Fitting a nanobody to a winged helix-turn-helix regulator

A patch of helices and loops that mixes charged lysines, greasy side chains and small glycines poses a chemical problem: a binder must cover the nonpolar parts without stranding the polar groups beside them. Here the patch belongs to a winged helix-turn-helix transcriptional regulator from Bacteroides, possibly one domain of it, and the binder is a nanobody. All structures are models, and all effects on binding are predicted by scoring them, with nothing measured.

Target: MFTVIFKRGISIKNDTVNDTVNSKEQEVLNIIKQYPGLNSSKIAGLIGKSVPTAKRYLNSLVKLGLIEFRGAQKTGGYYLV

Starting nanobody: QVKLEESGGGLVQAGGSLRLSCAASGRTSGIFFIGWFRQTPGKERELVAAIILDNGRPHYADSVKGRFTISRDNAKSTVYLQMNSLKPEDTAVYYCAAWDDVTEERYWGPGTQVTVSS

This is the structural model for those sequences.
Amino acid sequence: MFTVIFKRGISIKNDTVNDTVNSKEQEVLNIIKQYPGLNSSKIAGLIGKSVPTAKRYLNSLVKLGLIEFRGAQKTGGYYLV
Amino acid sequence: QVKLEESGGGLVQAGGSLRLSCAASGRTSGIFFIGWFRQTPGKERELVAAIILDNGRPHYADSVKGRFTISRDNAKSTVYLQMNSLKPEDTAVYYCAAWDDVTEERYWGPGTQVTVSS
């Protein structure tokens, strides 16, 4: 049985993540990896963008399945999946 | 209403060092970080380093990790950026910045030029 999924899925998944996220989205991922649980306002500050702009990057990363929001809207924050 | 006053910029040869200072005065309650952004002509300001005020943890852009160190003197409300192993691509205007994540207010210093000659 030829199983491309495990090895190529890992390689393709890593390559697809690199291909589908822009440099600002990668910066957001790096921040969340280093500081899990920051909300959109804290992340906006660190990337030097408005809160609505940061939310657009965060929403894109959520749709890609790379991050998720945990907790209540005022006290929660973003984590790597 | 935090005020930021930076100093320490100048001209330096590649491989050299500079130390930037940012004096923060006024209200610092509610400020999430104080840090440094830099800007070259035609580009947006980019994060260089930040120090998160409630726990003292630093954050660095990948391009400066291992070369720059951010630190804080709590007694003087001053944040420092020690810049070592400077490269020509580090040439920029460096801005001290503070972020209040609750009010969504950003505060900037006036900026200081750093020029790294080859």

Numbering runs sequentially along each chain and follows no antibody scheme. Each step edits the incumbent, the best nanobody so far, and is judged against it.

Problem 1. In the binder's CDR3, Asp101 forms a salt bridge with target Lys42 and a backbone hydrogen bond to Ser41. Binder Arg106 hydrogen-bonds to the target backbone at Ala44, Gly45 and Lys49. What do D101F and R106P do?

Solution. The variant is predicted to bind more weakly and is dropped. Phe101 keeps the backbone bond but cannot form the salt bridge, and Pro106 makes no lasting contact. Either loss could matter.

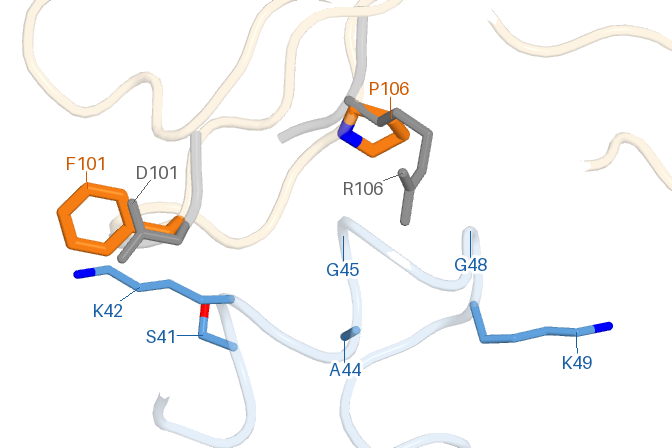
D101F and R106P near target Ser41, Lys42 and Gly45, with old side chains gray, new ones orange and target residues blue. Dashes in these pictures mark polar contacts in a single prediction; the description keeps to bonds found in a majority of the models.

Problem 2. The backbone of binder Pro58, in CDR2, hydrogen-bonds to target Gln34 and Tyr35, while Arg106 lies over target Gly45 and Gly48. How do P58T and R106Y fare?

Solution. They are expected to reduce affinity greatly, so the incumbent stays. Thr58 bonds only to Tyr35, and Tyr106 keeps just the Gly45 bond and Gly48 packing. A thinner hydrogen-bond network may contribute.

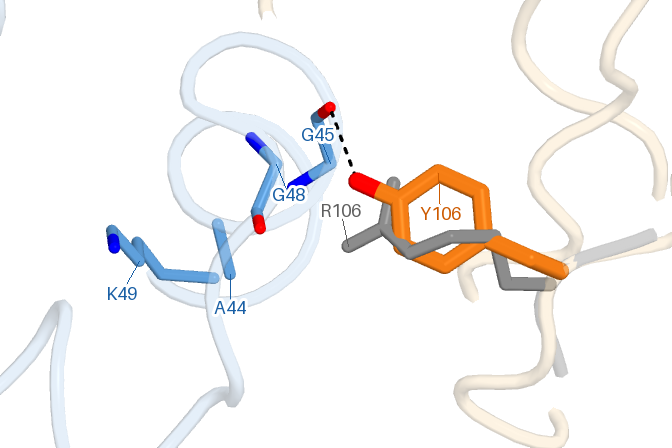
R106Y beside target Ala44, Gly45, Gly48 and Lys49.

Problem 3. Binder Arg57 rests on target Tyr35 and bonds to the Gln34 backbone, and Asp101 pairs with target Lys42. What follows from R57M and D101R?

Solution. This design is far inferior by the score and is discarded. Met57 only grazes the target, and Arg101 puts a positive charge near Lys42. Repulsion is a plausible cause, and binder Trp99 also loses its bond to target Ser41.

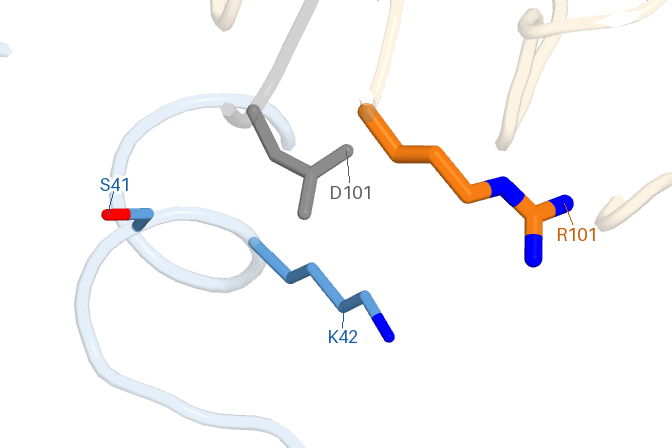
D101R beside target Ser41 and Lys42.

Problem 4. Binder Pro58 bonds to target Gln34 and Tyr35, and Arg106 to the target backbone around Gly45. What about P58S and R106F?

Solution. Predicted binding is about unchanged, and the incumbent remains. Ser58 bonds only to Tyr35, while Phe106 covers Gly45 and Gly48 without hydrogen bonds. A flat ring on glycines may substitute for arginine's bonds. The contacts do not explain why the similar pair in step 2 does so much worse.

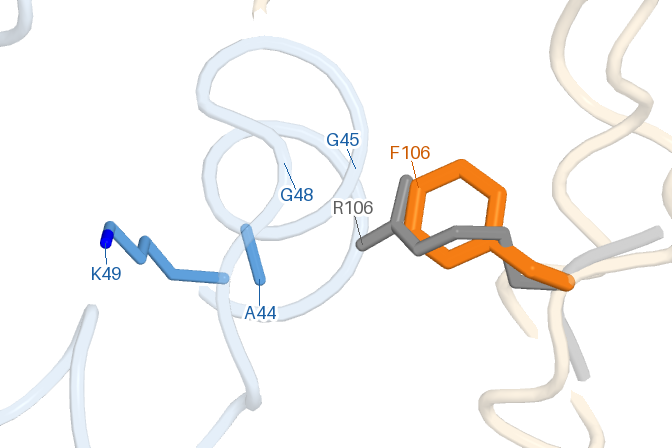
R106F beside target Ala44, Gly45, Gly48 and Lys49.

Problem 5. Binder Asp101 touches target Ser41 and Lys42, and binder Glu104 leans on target Val51. What happens with D101G and E104D?

Solution. The variant is predicted to bind much more weakly and is set aside. Gly101 makes little contact, Asp104 trades Val51 for a hydrogen bond to Ser41, and binder Trp99 loses packing on both Ser41 and Val51. The shorter residues probably leave this corner underfilled.

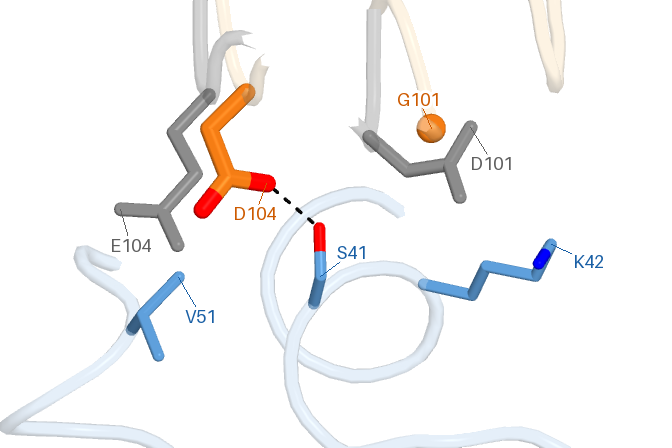
D101G and E104D with target Ser41, Lys42 and Val51.

Problem 6. Binder Phe32, in CDR1, packs against target Lys42 and Leu46, which binder Ala50 hardly reaches. What is the effect of F32Y and A50G?

Solution. By the score the pair is far inferior, and it is rejected. No reliable binding pose emerges, so there are no contacts to interpret. The added hydroxyl may suit a nonpolar spot poorly, or glycine may loosen CDR2.

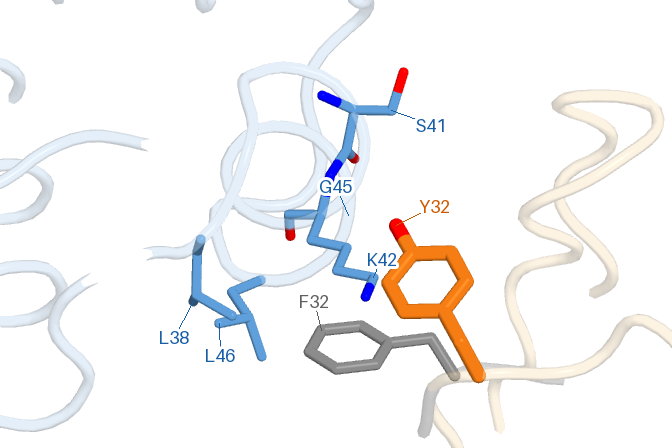
F32Y near target Leu38, Lys42 and Leu46.

Problem 7. Binder Phe32 and Phe33 both touch target Leu46, with Phe33 also covering Gly45. How do F32W and F33L perform?

Solution. A large reduction in affinity is expected, and the incumbent stands. Again the model cannot place the nanobody with confidence. Tryptophan may be too bulky here, though this step cannot separate the edits.

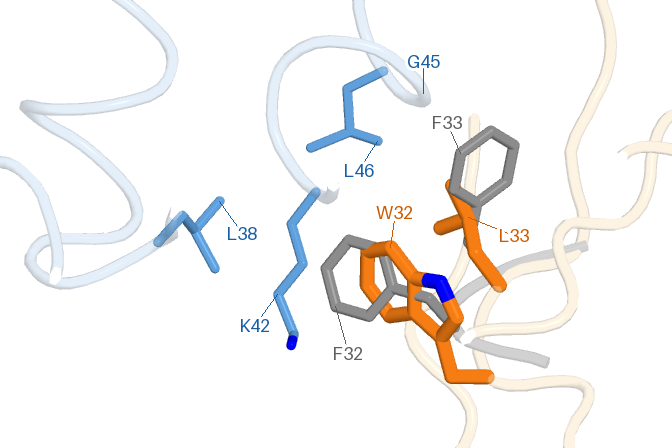
F32W and F33L, laid onto the earlier design's pose, near target Lys42, Gly45 and Leu46.

Problem 8. Binder Trp99 bonds to the target's Ser41 backbone and packs on Ser41, Gly45 and Val51, while Arg106 bonds to backbone nearby. What comes of W99F and R106T?

Solution. The design is predicted to bind more weakly and is not kept. Phe99 touches Ser41, Lys42 and Gly45 but misses Val51, and it lacks the indole NH needed for the hydrogen bond. Thr106 has no stable contact. Both losses probably weaken the grip of CDR3.

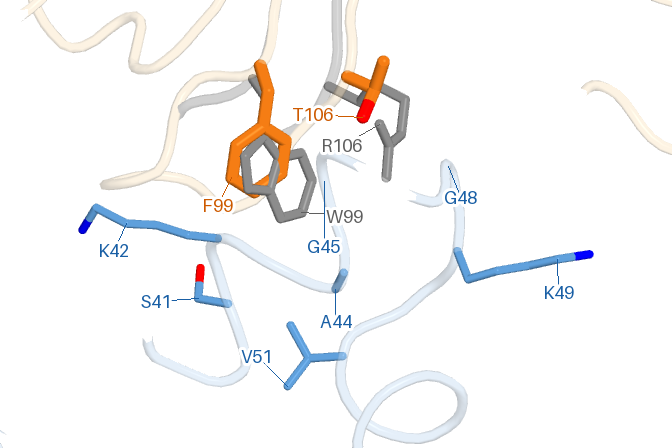
W99F and R106T with target Ser41, Gly45, Gly48 and Val51.

Problem 9. Binder Asp101 forms its salt bridge with target Lys42, and Glu104 touches target Val51. Where do D101E and E104M lead?

Solution. They prove far inferior by the score and are dropped. Yet Glu101 keeps the salt bridge and backbone bond, and Met104 still touches Val51. Binder Trp99 and position 101 stop packing on target Ser41, but the contacts hardly explain so large a fall.

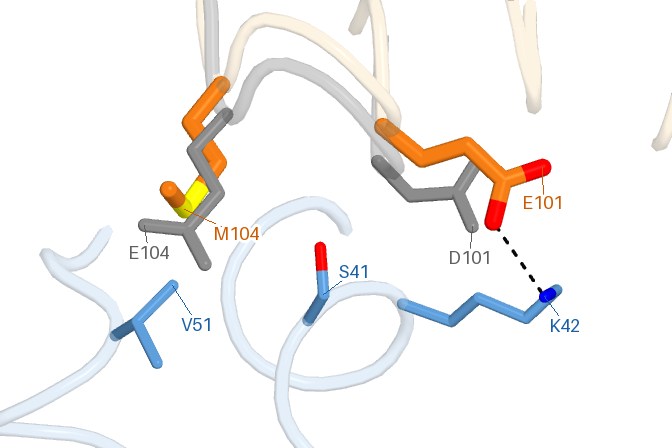
D101E and E104M with target Ser41, Lys42 and Val51.

Problem 10. Binder Phe32 and Asp101 both meet target Lys42, and Phe32 also reaches Leu46. What do F32L and D101E bring?

Solution. Much weaker binding is predicted, so the incumbent holds. No trustworthy pose is found. Leucine may fill the ring's space poorly, but D101E also appears in the much weakened design of step 9, so blame cannot be assigned.

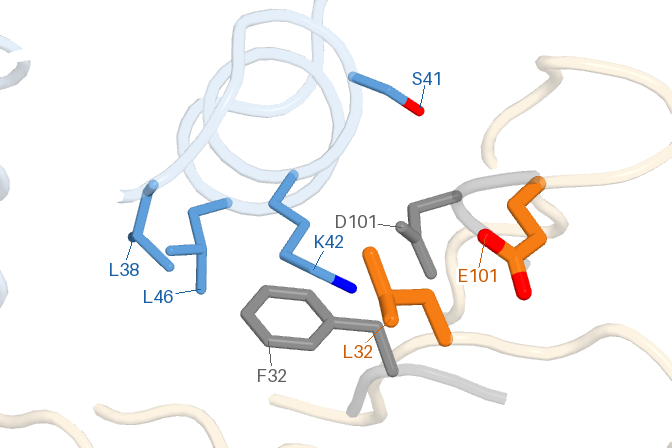
F32L and D101E near target Ser41, Lys42 and Leu46.

Problem 11. Binder His59 lies against target Ile31, Gln34 and Tyr35 and hydrogen-bonds to Gln34. Binder Glu104 touches target Val51. What results from H59F and E104L?

Solution. The pair is expected to enhance affinity, and this design becomes the incumbent. Phe59 gives up the hydrogen bond but keeps the packing and adds target Leu46, while Leu104 stays on Val51. In the binder's framework, Leu47 now meets Leu46 and the Tyr60 backbone bonds to Gln34, although Glu46 comes near the like-charged target Glu27. Both edits put nonpolar side chains against nonpolar surface, which likely explains the gain.

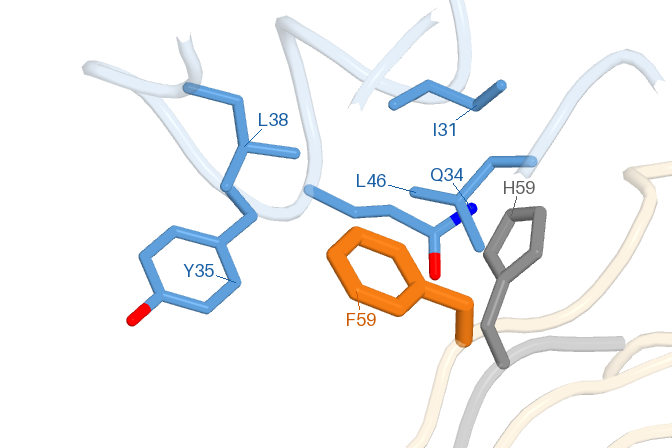
H59F among target Ile31, Gln34, Tyr35 and Leu46.

Problem 12. Binder Leu104 touches target Val51, and Arg106 bonds to the target backbone at Ala44, Gly45 and Lys49. How do L104Y and R106H compare?

Solution. The variant is predicted to bind more tightly and takes over as incumbent, carrying H59F with it. Tyr104 spans Ser41 and Val51. His106 keeps the Gly45 bond and packs on Gly45, Gly48 and Lys49, while binder Trp99 gains packing on Ala44 and Val51. The two rings seem to cover this shallow surface more fully, though neither can be credited alone.

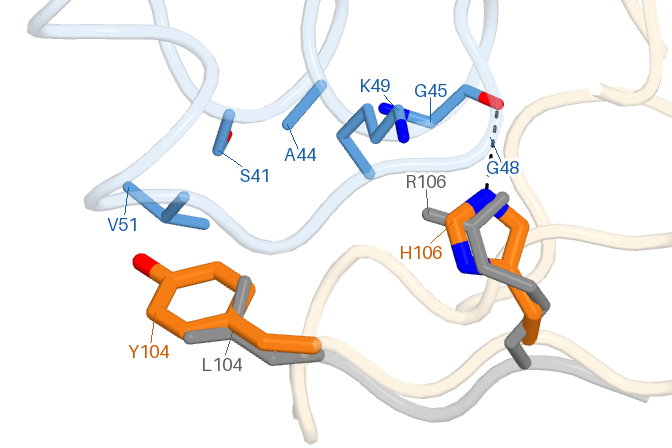
R106H and L104Y with target Ser41, Gly45, Gly48, Lys49 and Val51.

Problem 13. Binder Asn55 hydrogen-bonds to target Tyr35. Binder Trp99 bonds to the target's Ser41 backbone and covers Ser41, Ala44, Gly45 and Val51. What do N55M and W99Q change?

Solution. Affinity is expected to fall sharply, and the edits are discarded. Met55 has no persistent contact, and binder Arg57 lets go of target Gln34 and Tyr35. Gln99 keeps the hydrogen bond but none of the packing, suggesting that a donor alone cannot replace the indole.

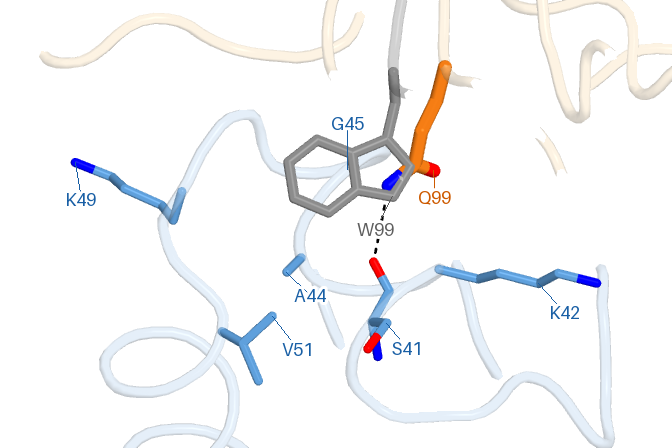
W99Q near target Ser41, Ala44, Gly45 and Val51.

Problem 14. Binder Arg57 bonds to the target's Gln34 backbone and rests on Tyr35. Asp101 now hydrogen-bonds to target Ser41 and still pairs with Lys42. What about R57M and D101N?

Solution. The score is essentially level, so the incumbent is retained. Met57 still packs on Tyr35, and Asn101 keeps the Ser41 bond and Lys42 packing without a salt bridge. Short, polar character therefore seems more important at 101 than negative charge. Tolerance of R57M also points toward D101R in step 3, although the incumbent has since changed.

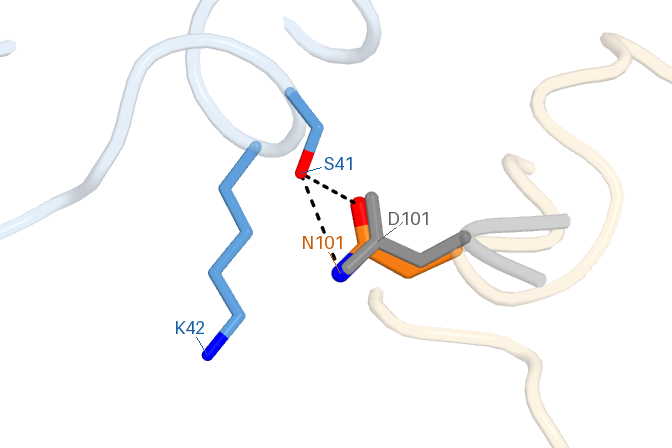
D101N beside target Ser41 and Lys42.

Problem 15. Binder Phe33 covers target Gly45 and Leu46, and Phe59 in this incumbent touches target Asn30, Ile31 and Gln34. What is the result of F33L and F59L?

Solution. Predicted affinity stays about the same, and the edits are not adopted. Leu33 keeps both contacts, and Leu59 packs on Ile31, Gln34 and Tyr35. These positions appear to accept nonpolar bulk without a ring, which makes F32W the likelier culprit in step 7.

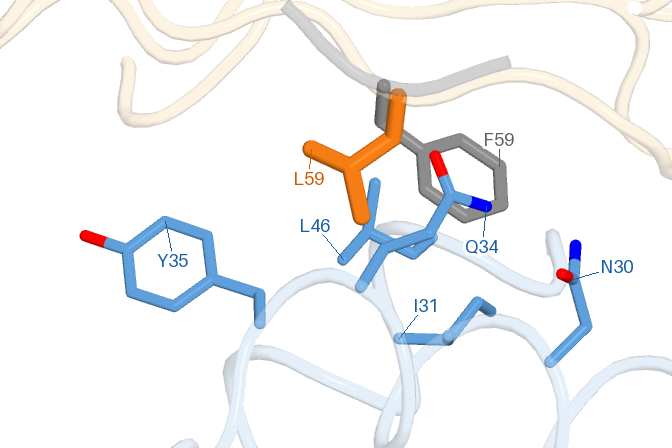
F59L among target Asn30, Ile31, Gln34 and Tyr35.

Problem 16. Binder Phe32 packs on target Lys42 and Leu46, and Trp99 reaches from target Ser41 to Val51. How do F32D and W99F turn out?

Solution. The design is far inferior by the score and is rejected. Asp32 gains a salt bridge to Lys42 but leaves Leu46. Phe99 keeps only Ser41 and Gly45 packing, and binder Asp101 loses its Ser41 bond. The new charge pair apparently cannot repay these losses.

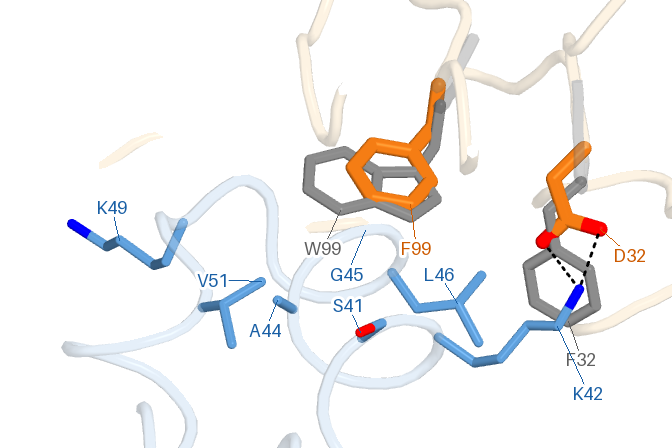
W99F and F32D with target Ser41, Lys42, Gly45, Leu46 and Val51.

Problem 17. Binder Phe33 lies over target Gly45 and Leu46, and binder Ile52 against target Tyr35. What follows from F33I and I52T?

Solution. The variant is predicted to bind far more weakly, leaving the incumbent in place. Ile33 touches only Leu46, Thr52 makes no consistent contact, and binder Phe32 slips off Leu46. Isoleucine's early branch may fit worse than leucine's, or the smaller, polar threonine may cover Tyr35 too poorly.

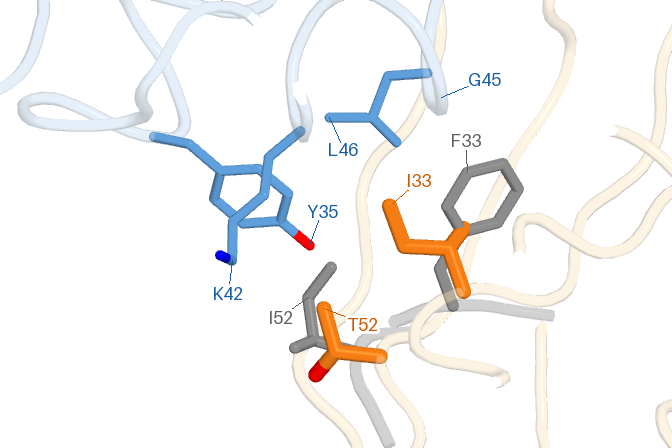
F33I and I52T with target Tyr35, Gly45 and Leu46.

The best design overall comes from step 12 and differs from the start by H59F, E104Y and R106H. Its interface is modelled with confidence, and it is predicted to bind far more tightly than the starting nanobody.

Final nanobody: QVKLEESGGGLVQAGGSLRLSCAASGRTSGIFFIGWFRQTPGKERELVAAIILDNGRPFYADSVKGRFTISRDNAKSTVYLQMNSLKPEDTAVYYCAAWDDVTYEHYWGPGTQVTVSS

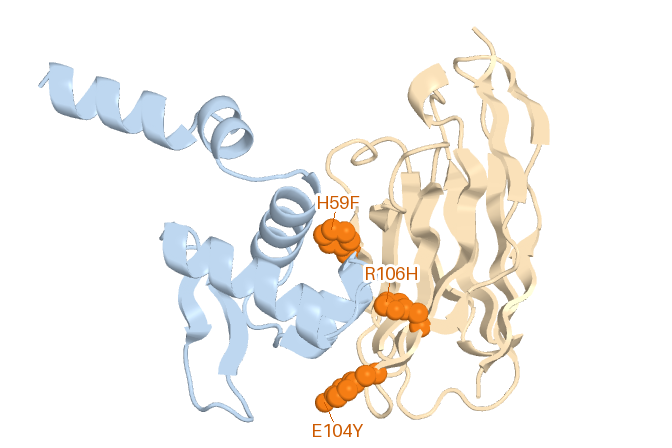
The final complex, with the target pale blue, the binder pale orange and side chains that differ from the start as orange spheres.

Against this target, the predictions favor broad nonpolar coverage with a few well-placed hydrogen bonds, although paired edits make each preference an inference. Binder Phe32, on target Lys42 and Leu46, and Trp99, between target Ser41 and Val51, appear central: every design replacing either is predicted to bind more weakly. Binder positions 33 and 59 suit phenylalanine or leucine, facing target Leu46 and Ile31 respectively, while Ile52 and Asn55 are best left against target Tyr35.

In CDR3, the predictions favor a short polar residue, aspartate or asparagine, at 101 beside target Ser41 and Lys42. They favor tyrosine at 104 over target Val51 together with histidine at 106, a flat ring that can also bond to the target's Gly45 backbone. They argue against positive charge, extra length or glycine at 101, residues at 106 too short to reach the target, and trading nonpolar packing for a salt bridge.